# Fitting a nanobody to a halobacterial DUF7344 protein

How can a binder grip a surface where oily side chains sit among acidic ones? The target, a DUF7344 domain-containing protein from Halobacteria, poses this problem across a site made of helices, strands and loops. Nonpolar groups favor burial, while carboxylates and exposed backbone need water or a polar partner.

Target sequence: MREDASRMAEDTWESLLTAISDPYRRQLLVALLDHNPQDDADLDPLDVVAETERESTVLESELVHNHLPKLDAMEIIRWDRDSGEISTGPEWDEVAPILELIHDHREDLPDGWL

Starting nanobody (VHH): QVQLQESGGGLVQAGGSLRLSCAASGQISSNYSMGWFRQAPGKEREFVALIGAGTSRTYYADSVQGRFTISRDNAETTVYLQMNSLKPEDTAVYYCAATNWINTVKQERYQYWGQGTQVTVSS

The predicted pose of the binder on its target:
Amino acid sequence: MREDASRMAEDTWESLLTAISDPYRRQLLVALLDHNPQDDADLDPLDVVAETERESTVLESELVHNHLPKLDAMEIIRWDRDSGEISTGPEWDEVAPILELIHDHREDLPDGWL
Amino acid sequence: QVQLQESGGGLVQAGGSLRLSCAASGQISSNYSMGWFRQAPGKEREFVALIGAGTSRTYYADSVQGRFTISRDNAETTVYLQMNSLKPEDTAVYYCAATNWINTVKQERYQYWGQGTQVTVSS
């Protein structure tokens, strides 16, 4: 019983650590959680992290070939390659509360972390 | 199969309050966001409120901000819409809906819908 609960906590923790280990995945997940659906645009991964204003072709390639497939394989999100749209996966409710906590305390985090 | 059932609609005088409920039957995962839409006679269906999957975050149409509150019970199987300071313009059929799209007001992304409950606000 204690081992089962410990194993579940470790699996969730490892999934969270993997998901947020990359700056763009971290920014994407927090932006998805914080996105106001009343804004003009649909949720587009490039728009979500476009604040960087960096080379968008390189960022797009990294999102499409690494970050979105990884988050989808982890079942945190569902990513529709044809439409480019993102929905919650079966594991979203395990991760979203922790992302909410991190976002709510962002002022205590190192600069550039989010 | 998931089914949603609204209740709590009715006739109320302007300035009054109503509380709508949306009970889910079947297996709605906690990774679904729940929302309310409404359709007034002769108008298109419009977004009212949304409570996000797995979080406490809520979102409201500008026309109801500050007057309506969406909430979810502890078991997360029932969603409520508390409607205060009601106006004749709030008269509509109110629909509960569910989606696994992250934070969307686009009704075409909502996969499950209730049958609707009538709210009528008299002047």

All structures and binding changes here are computed, and none is confirmed by experiment. Residues are numbered sequentially along each chain, with no antibody numbering scheme. Every replacement is in the nanobody, and each mutant is made from and compared with the best design so far, initially the starting sequence.

## S56T and N100S

What follows from S56T in CDR2 together with N100S in CDR3?

Prediction: Binding is essentially unchanged, and the starting design stays. Thr56 keeps serine's hydrogen bond to the target's Glu100 and adds one through its backbone. Position 100 of the binder holds the target's Thr88 by backbone hydrogen bonds, which serine can supply just as asparagine does.

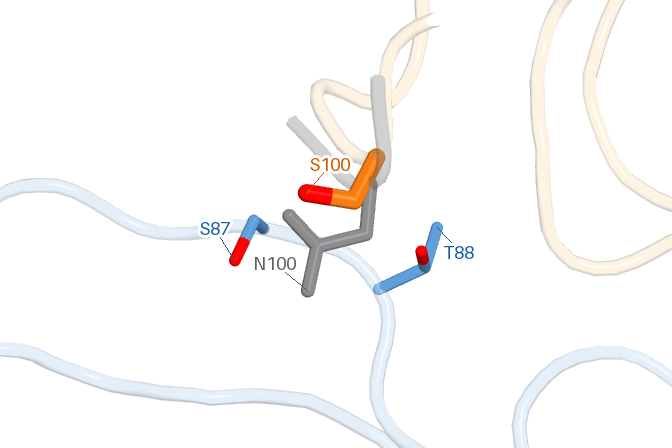
N100S is shown beside the target's Ser87 and Thr88, with the old side chain gray, the new one orange and target residues blue. These views use one predicted model apiece and draw its polar contacts as dashes; the discussion ignores those that don't recur across predictions.

## T55F

How does CDR2 respond to the larger ring of T55F?

Prediction: The mutant ranks lower and is set aside. Thr55 rests against the target's helical Leu33, Ala96 and Glu100. The phenylalanine version cannot be placed reliably, and a plausible reading is that this niche is too small for a ring.

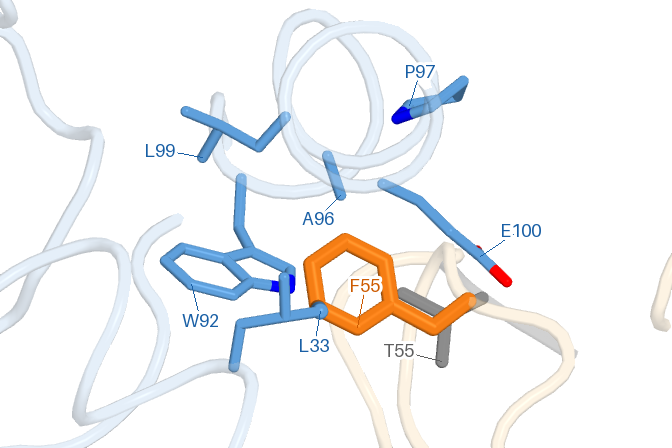
T55F is shown near the target's Leu33, Ala96 and Glu100.

## T104L

What does T104L do in CDR3?

Prediction: Binding is reduced, so Thr104 stays. The threonine only grazes the target's Pro37, and the mutant has no dependable binding geometry. So faint a contact does not explain the loss.

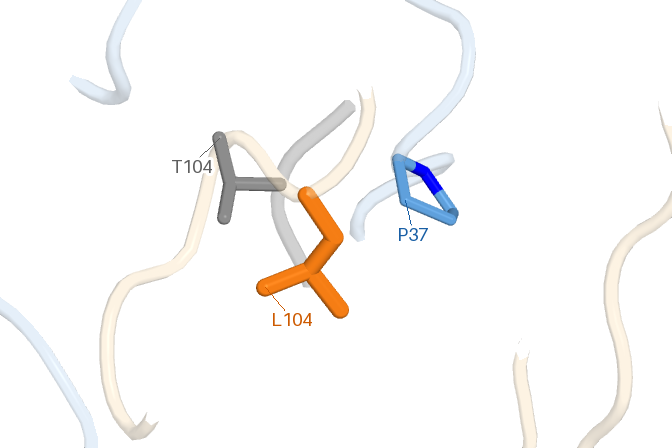
T104L is shown near the target's Pro37.

## N31F and I102V

How does N31F in CDR1 fare alongside I102V in CDR3?

Prediction: The pair comes out behind and is dropped. Asn31 hydrogen-bonds to the target's Thr88 and Gly89, while Ile102 packs against the target's Leu32, Ser87, Thr88 and Trp92. The mutant's placement is uncertain. Valine may underfill that patch, but the two replacements cannot be judged separately.

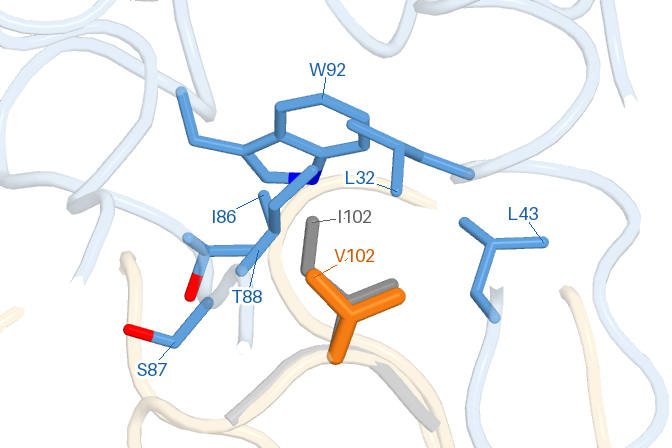
I102V is shown with the target's Leu32, Ser87, Thr88 and Trp92.

## N100Y

What happens when N100Y puts an aromatic ring at this CDR3 position?

Prediction: Affinity falls, and Asn100 is retained. No convincing complex emerges. Since serine preserves the backbone bonds to the target's Thr88, the trouble may be tyrosine's bulk, which could keep the chains from meeting closely.

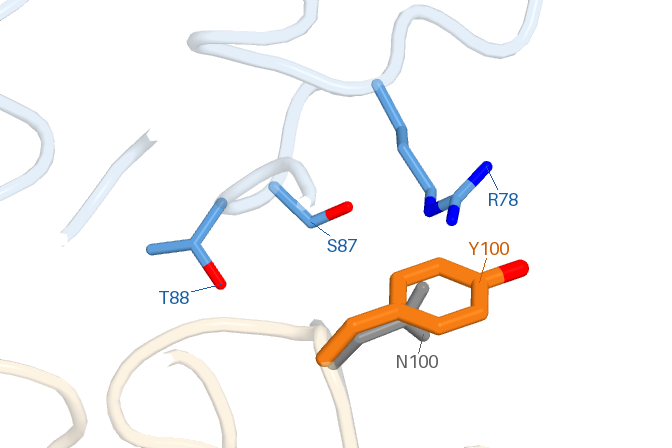
N100Y is shown near the target's Arg78, Ser87 and Thr88.

## V105N

What is the effect of V105N, a polar group for a nonpolar one in CDR3?

Prediction: Binding is improved, and this mutant becomes the best design so far. Val105 simply leans on the target's Pro37. Asn105 does so too, while hydrogen-bonding to that proline's backbone and to the target's Gln38. An amide appears to suit this loop because it can satisfy polar groups that valine's side chain cannot.

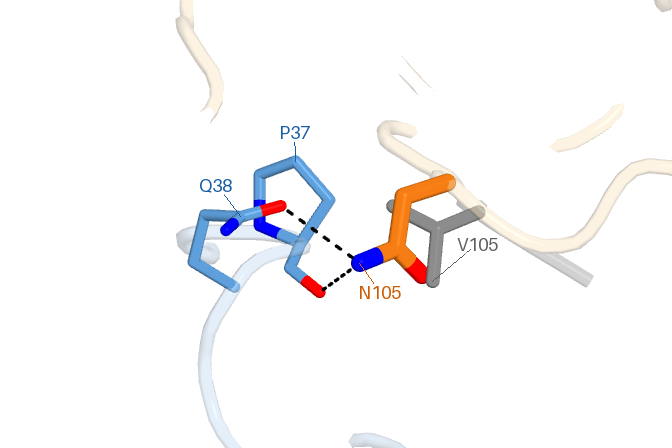
V105N is shown with the target's Pro37 and Gln38.

## N31W

How does CDR1 take N31W?

Prediction: The replacement is harmless but brings no gain, so Asn31 stays. Trp31 keeps the backbone hydrogen bond to the target's Thr88. It gives up the bond to Gly89 and the contact with Asp93, lying instead along the target's Thr88, Gly89 and Pro90. The new packing may offset what is lost.

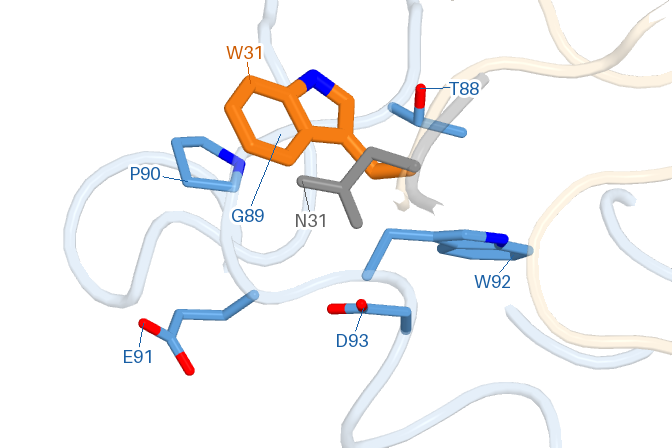
N31W is shown beside the target's Thr88, Gly89, Pro90 and Asp93.

## N31V and I102Y

What comes of combining N31V in CDR1 with I102Y in CDR3?

Prediction: Affinity falls sharply, and neither is kept. The model gives no trustworthy arrangement for the complex. Tyrosine might bury an unpartnered hydroxyl near the target's Leu32 and Trp92, or branched valine might disturb the backbone bond to the target's Thr88. Either or both could be responsible.

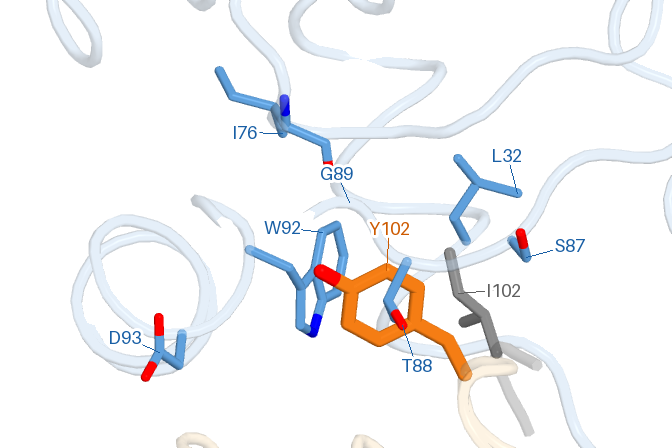
I102Y, laid onto the earlier design's pose, is shown near the target's Leu32, Thr88 and Trp92.

## R109G

What does R109G, which removes a CDR3 side chain, do to binding?

Prediction: Binding is about the same, and Arg109 remains. Its salt bridge to the target's Asp42 disappears, and glycine makes no lasting contact, while the binder's Ile102 newly touches the target's Leu43. The bridge may be worth little, as is common for charge pairs that compete with water.

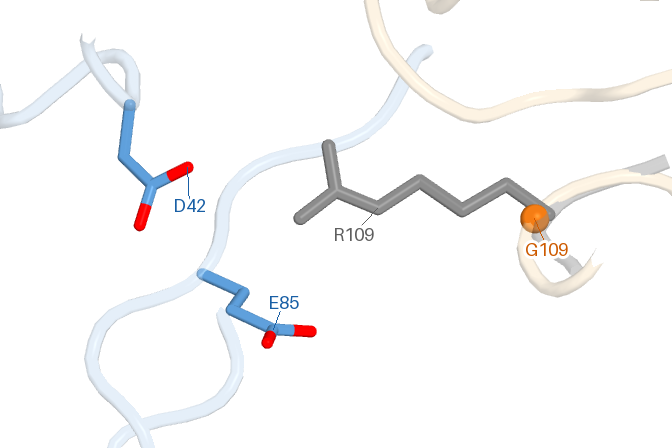
R109G is shown near the target's Asp42 and Glu85.

## R57F and Y59F

How do R57F and Y59F perform together in CDR2?

Prediction: The mutant ranks higher, and both replacements carry forward. Arg57 forms salt bridges with the target's Asp34 and Asp104. Phe57 loses these, but extends its packing from the target's Leu33 and Glu100 to Asp34 and His103. Phe59 lacks tyrosine's hydrogen bond to the target's Leu33 backbone and lies along the stretch from Asp34 to Pro37. Nonpolar coverage seems to compensate for the lost polar bonds, though neither replacement can claim the gain alone.

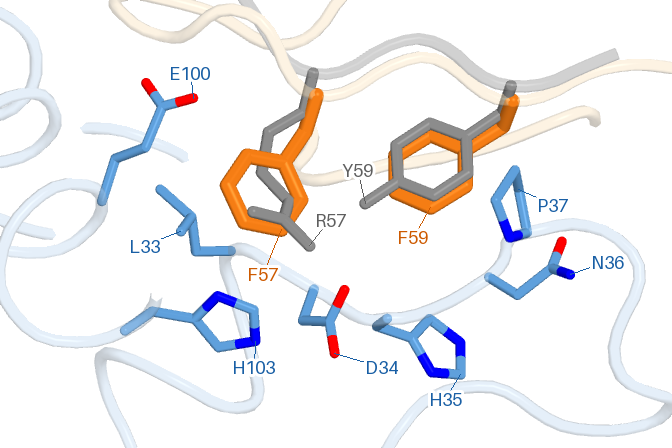
R57F and Y59F are shown with the target's Leu33, Asp34, Pro37, Glu100 and His103.

## N100Q

What changes when N100Q lengthens this CDR3 amide?

Prediction: The ranking holds level, so Asn100 stays. Gln100 makes the same backbone hydrogen bonds to the target's Thr88. Taken with serine and tyrosine, this suggests that the position accepts modest or flexible side chains more readily than a rigid ring.

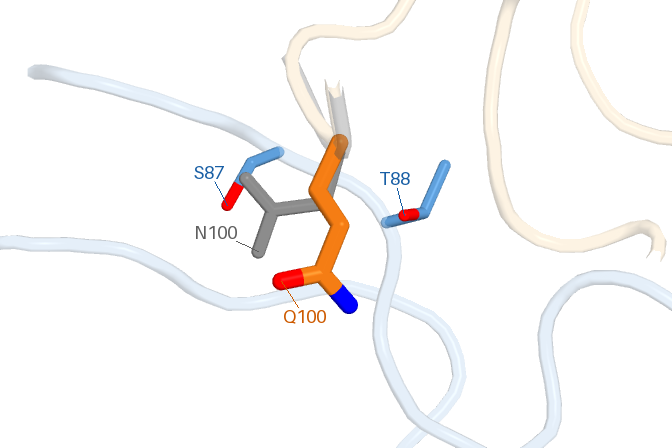
N100Q is shown beside the target's Ser87 and Thr88.

## I102F

How does I102F fare in CDR3?

Prediction: Affinity rises, and Phe102 joins the best design so far. The ring keeps isoleucine's contacts with the target's Leu32, Ser87, Thr88 and Trp92, and also reaches its strand residues Ile77 and Ile86. It probably fills this largely nonpolar pocket more completely. The earlier tyrosine mutant therefore seems unlikely to suffer from ring size alone, leaving the hydroxyl or the accompanying N31V as suspects.

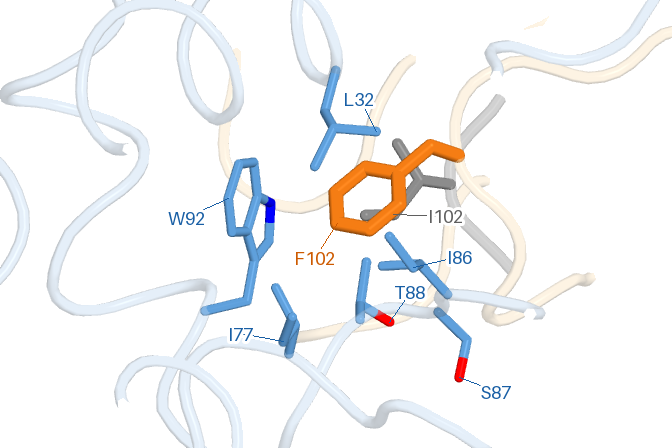
I102F is shown among the target's Leu32, Ile77, Ile86 and Trp92.

## N105D

What results from N105D, an acid for an amide in CDR3?

Prediction: The replacement is very harmful and is discarded. Asn105 hydrogen-bonds to the target's Pro37 backbone and Gln38, whereas the aspartate mutant finds no reliable fit. Despite its similar shape, aspartate's side chain cannot donate a hydrogen bond to a carbonyl, and its charge may be repelled by this acidic target.

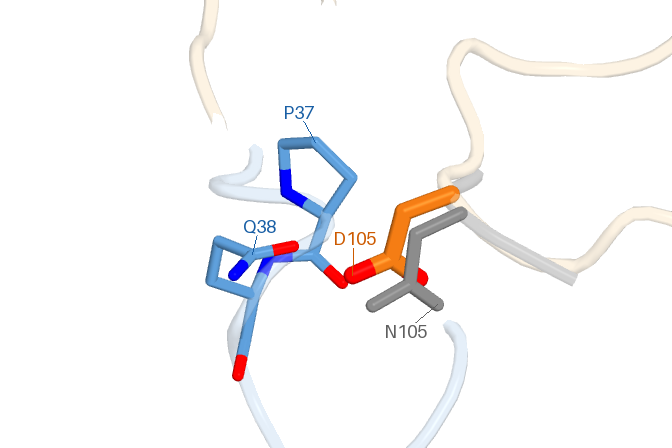
N105D, laid onto the earlier design's pose, is shown near the target's Pro37 and Gln38.

## F57M and W101S

What is the result of F57M in CDR2 with W101S in CDR3?

Prediction: The pair comes out ahead, and both are adopted. Met57 covers the same target residues as phenylalanine: Leu33, Asp34, Glu100 and His103. Trp101 touches the target's Asp42 and Glu85 and hydrogen-bonds to the former, while Ser101 merely brushes the target's Ser87. The binder's framework Phe47 also gains contact with the target's Pro37. Flexible methionine or reduced bulk beside the acids could help, but the contacts do not settle which.

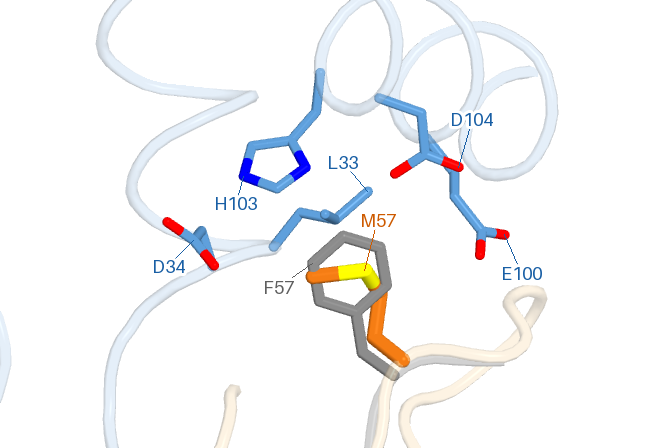
F57M is shown with the target's Leu33, Asp34, Glu100 and His103.

## S30A and N105S

How does the design respond to S30A in CDR1 with N105S in CDR3?

Prediction: Binding is unchanged, and neither is taken up. Ala30 loses serine's hydrogen bond to the target's Asp93 but still touches it. Ser105 loses the bond to the target's Gln38, yet keeps the Pro37 contacts and adds a backbone-to-backbone bond there. A neutral hydrogen-bond donor may be what matters at 105.

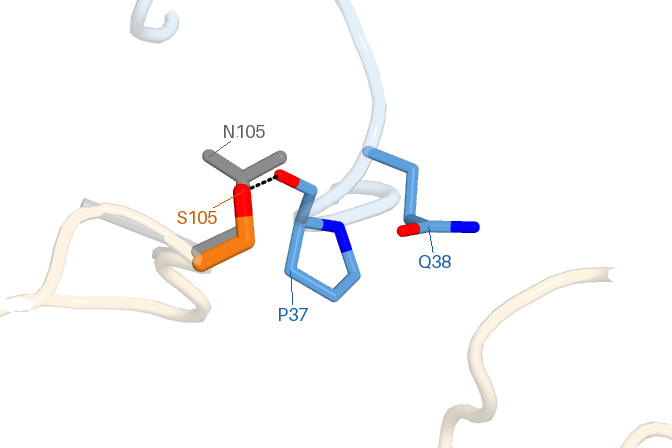
N105S is shown with the target's Pro37 and Gln38.

## R109K

What does swapping one positive residue for another, R109K, do in CDR3?

Prediction: The mutant ranks about level, so arginine stays. Arg109 pairs with the target's Asp42, whereas Lys109 pairs with its Glu85. Together with the glycine result, this suggests that neither salt bridge is decisive.

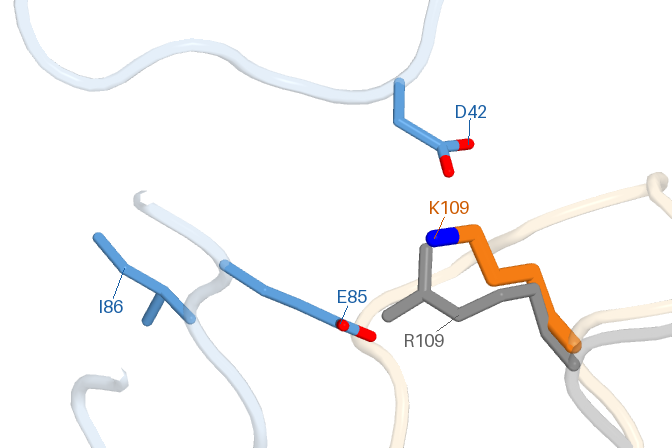
R109K is shown near the target's Asp42 and Glu85.

## N31Q and F59T

How do N31Q in CDR1 and F59T in CDR2 fare together?

Prediction: Binding is reduced, and both are rejected. Gln31 keeps its backbone bond to the target's Thr88 but loses asparagine's other hydrogen bonds to Thr88 and Gly89. Thr59 touches only the target's Pro37, where phenylalanine also covers Asp34 and Asn36. The binder's Phe47 and Asn103 lose contacts too. The interface thins in several places, so the cost cannot be assigned to one replacement.

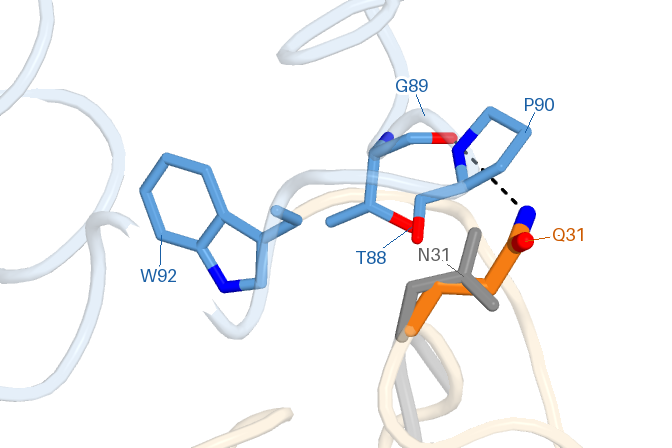
N31Q is shown beside the target's Thr88, Gly89 and Pro90.

## G54R

What happens with G54R in CDR2?

Prediction: The mutant falls far behind, and Gly54 stays. Glycine sits just within reach of the target's helical Ala96 and Pro97, and the arginine version has no well-defined placement. Although the target's Asp93 and Glu100 are nearby, there may be no room for a long side chain, or the loop may need glycine's backbone freedom.

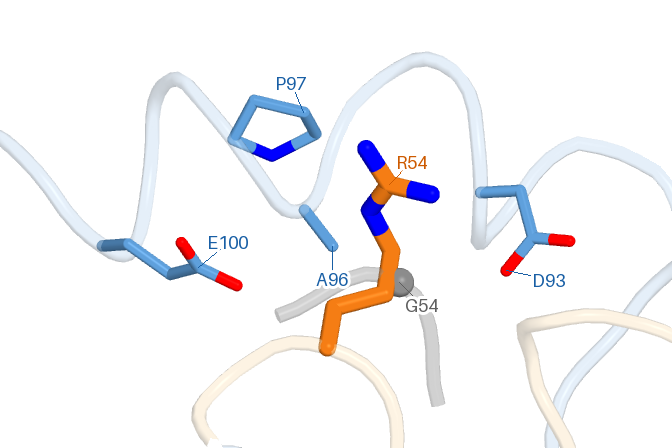
G54R is shown near the target's Asp93, Ala96, Pro97 and Glu100.

## S56N and M57L

What do the neighboring CDR2 replacements S56N and M57L do?

Prediction: The pair is neutral, and the best design so far stands. Asn56 keeps the backbone bond to the target's Glu100 but loses serine's side-chain bond. Leu57 still packs against the target's Leu33 and Glu100, though no longer Asp34 or His103. Those outer contacts appear dispensable in this combination.

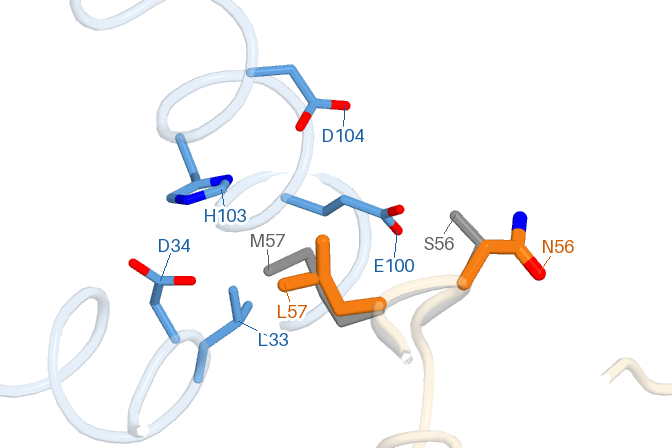
S56N and M57L are shown with the target's Leu33, Asp34, Glu100 and His103.

## The best design overall

The best design differs from the start by R57M, Y59F, W101S, I102F and V105N. Its predicted binding is greatly improved, and its interface is modelled with confidence.

Final sequence: QVQLQESGGGLVQAGGSLRLSCAASGQISSNYSMGWFRQAPGKEREFVALIGAGTSMTFYADSVQGRFTISRDNAETTVYLQMNSLKPEDTAVYYCAATNSFNTNKQERYQYWGQGTQVTVSS

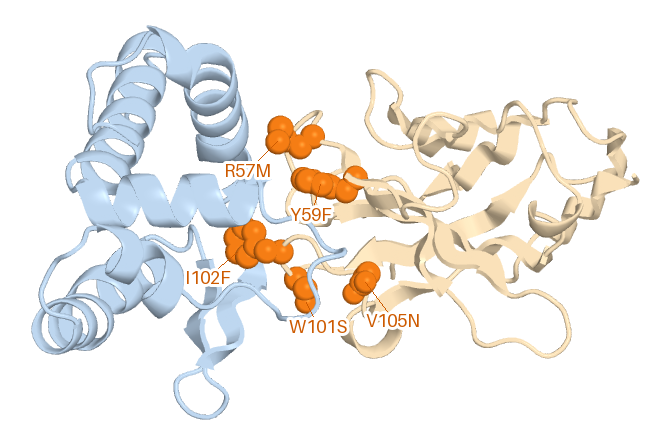
The whole final complex is shown with the target pale blue, the binder pale orange and the side chains that differ from the start as orange spheres.

## What this target wants from a binder

The predictions favor nonpolar packing framed by neutral hydrogen bonds. At binder position 102, they favor phenylalanine in the pocket lined by the target's Leu32, Ile77, Ile86 and Trp92. They also favor a nonpolar residue such as methionine at 57, against the target's Leu33, and phenylalanine at 59, along the loop to Pro37. Those choices, like serine at 101, are supported only in combinations.

At binder position 105, the predictions favor asparagine, with serine tolerated in a paired mutant. The binder's Asn31 and Asn100 hold the target's Thr88 through backbone bonds, Asn103 bonds to the target's backbone at Leu32, Leu33 and His35, and Ser56 engages the target's Glu100.

The predictions disfavor arginine at binder position 54, aromatic bulk at 55 or 100, leucine at 104 and aspartate at 105. Despite the target's acidity, the salt bridges from positions 57 and 109 appear expendable, so close fit and well-placed neutral donors look more promising than added positive charge.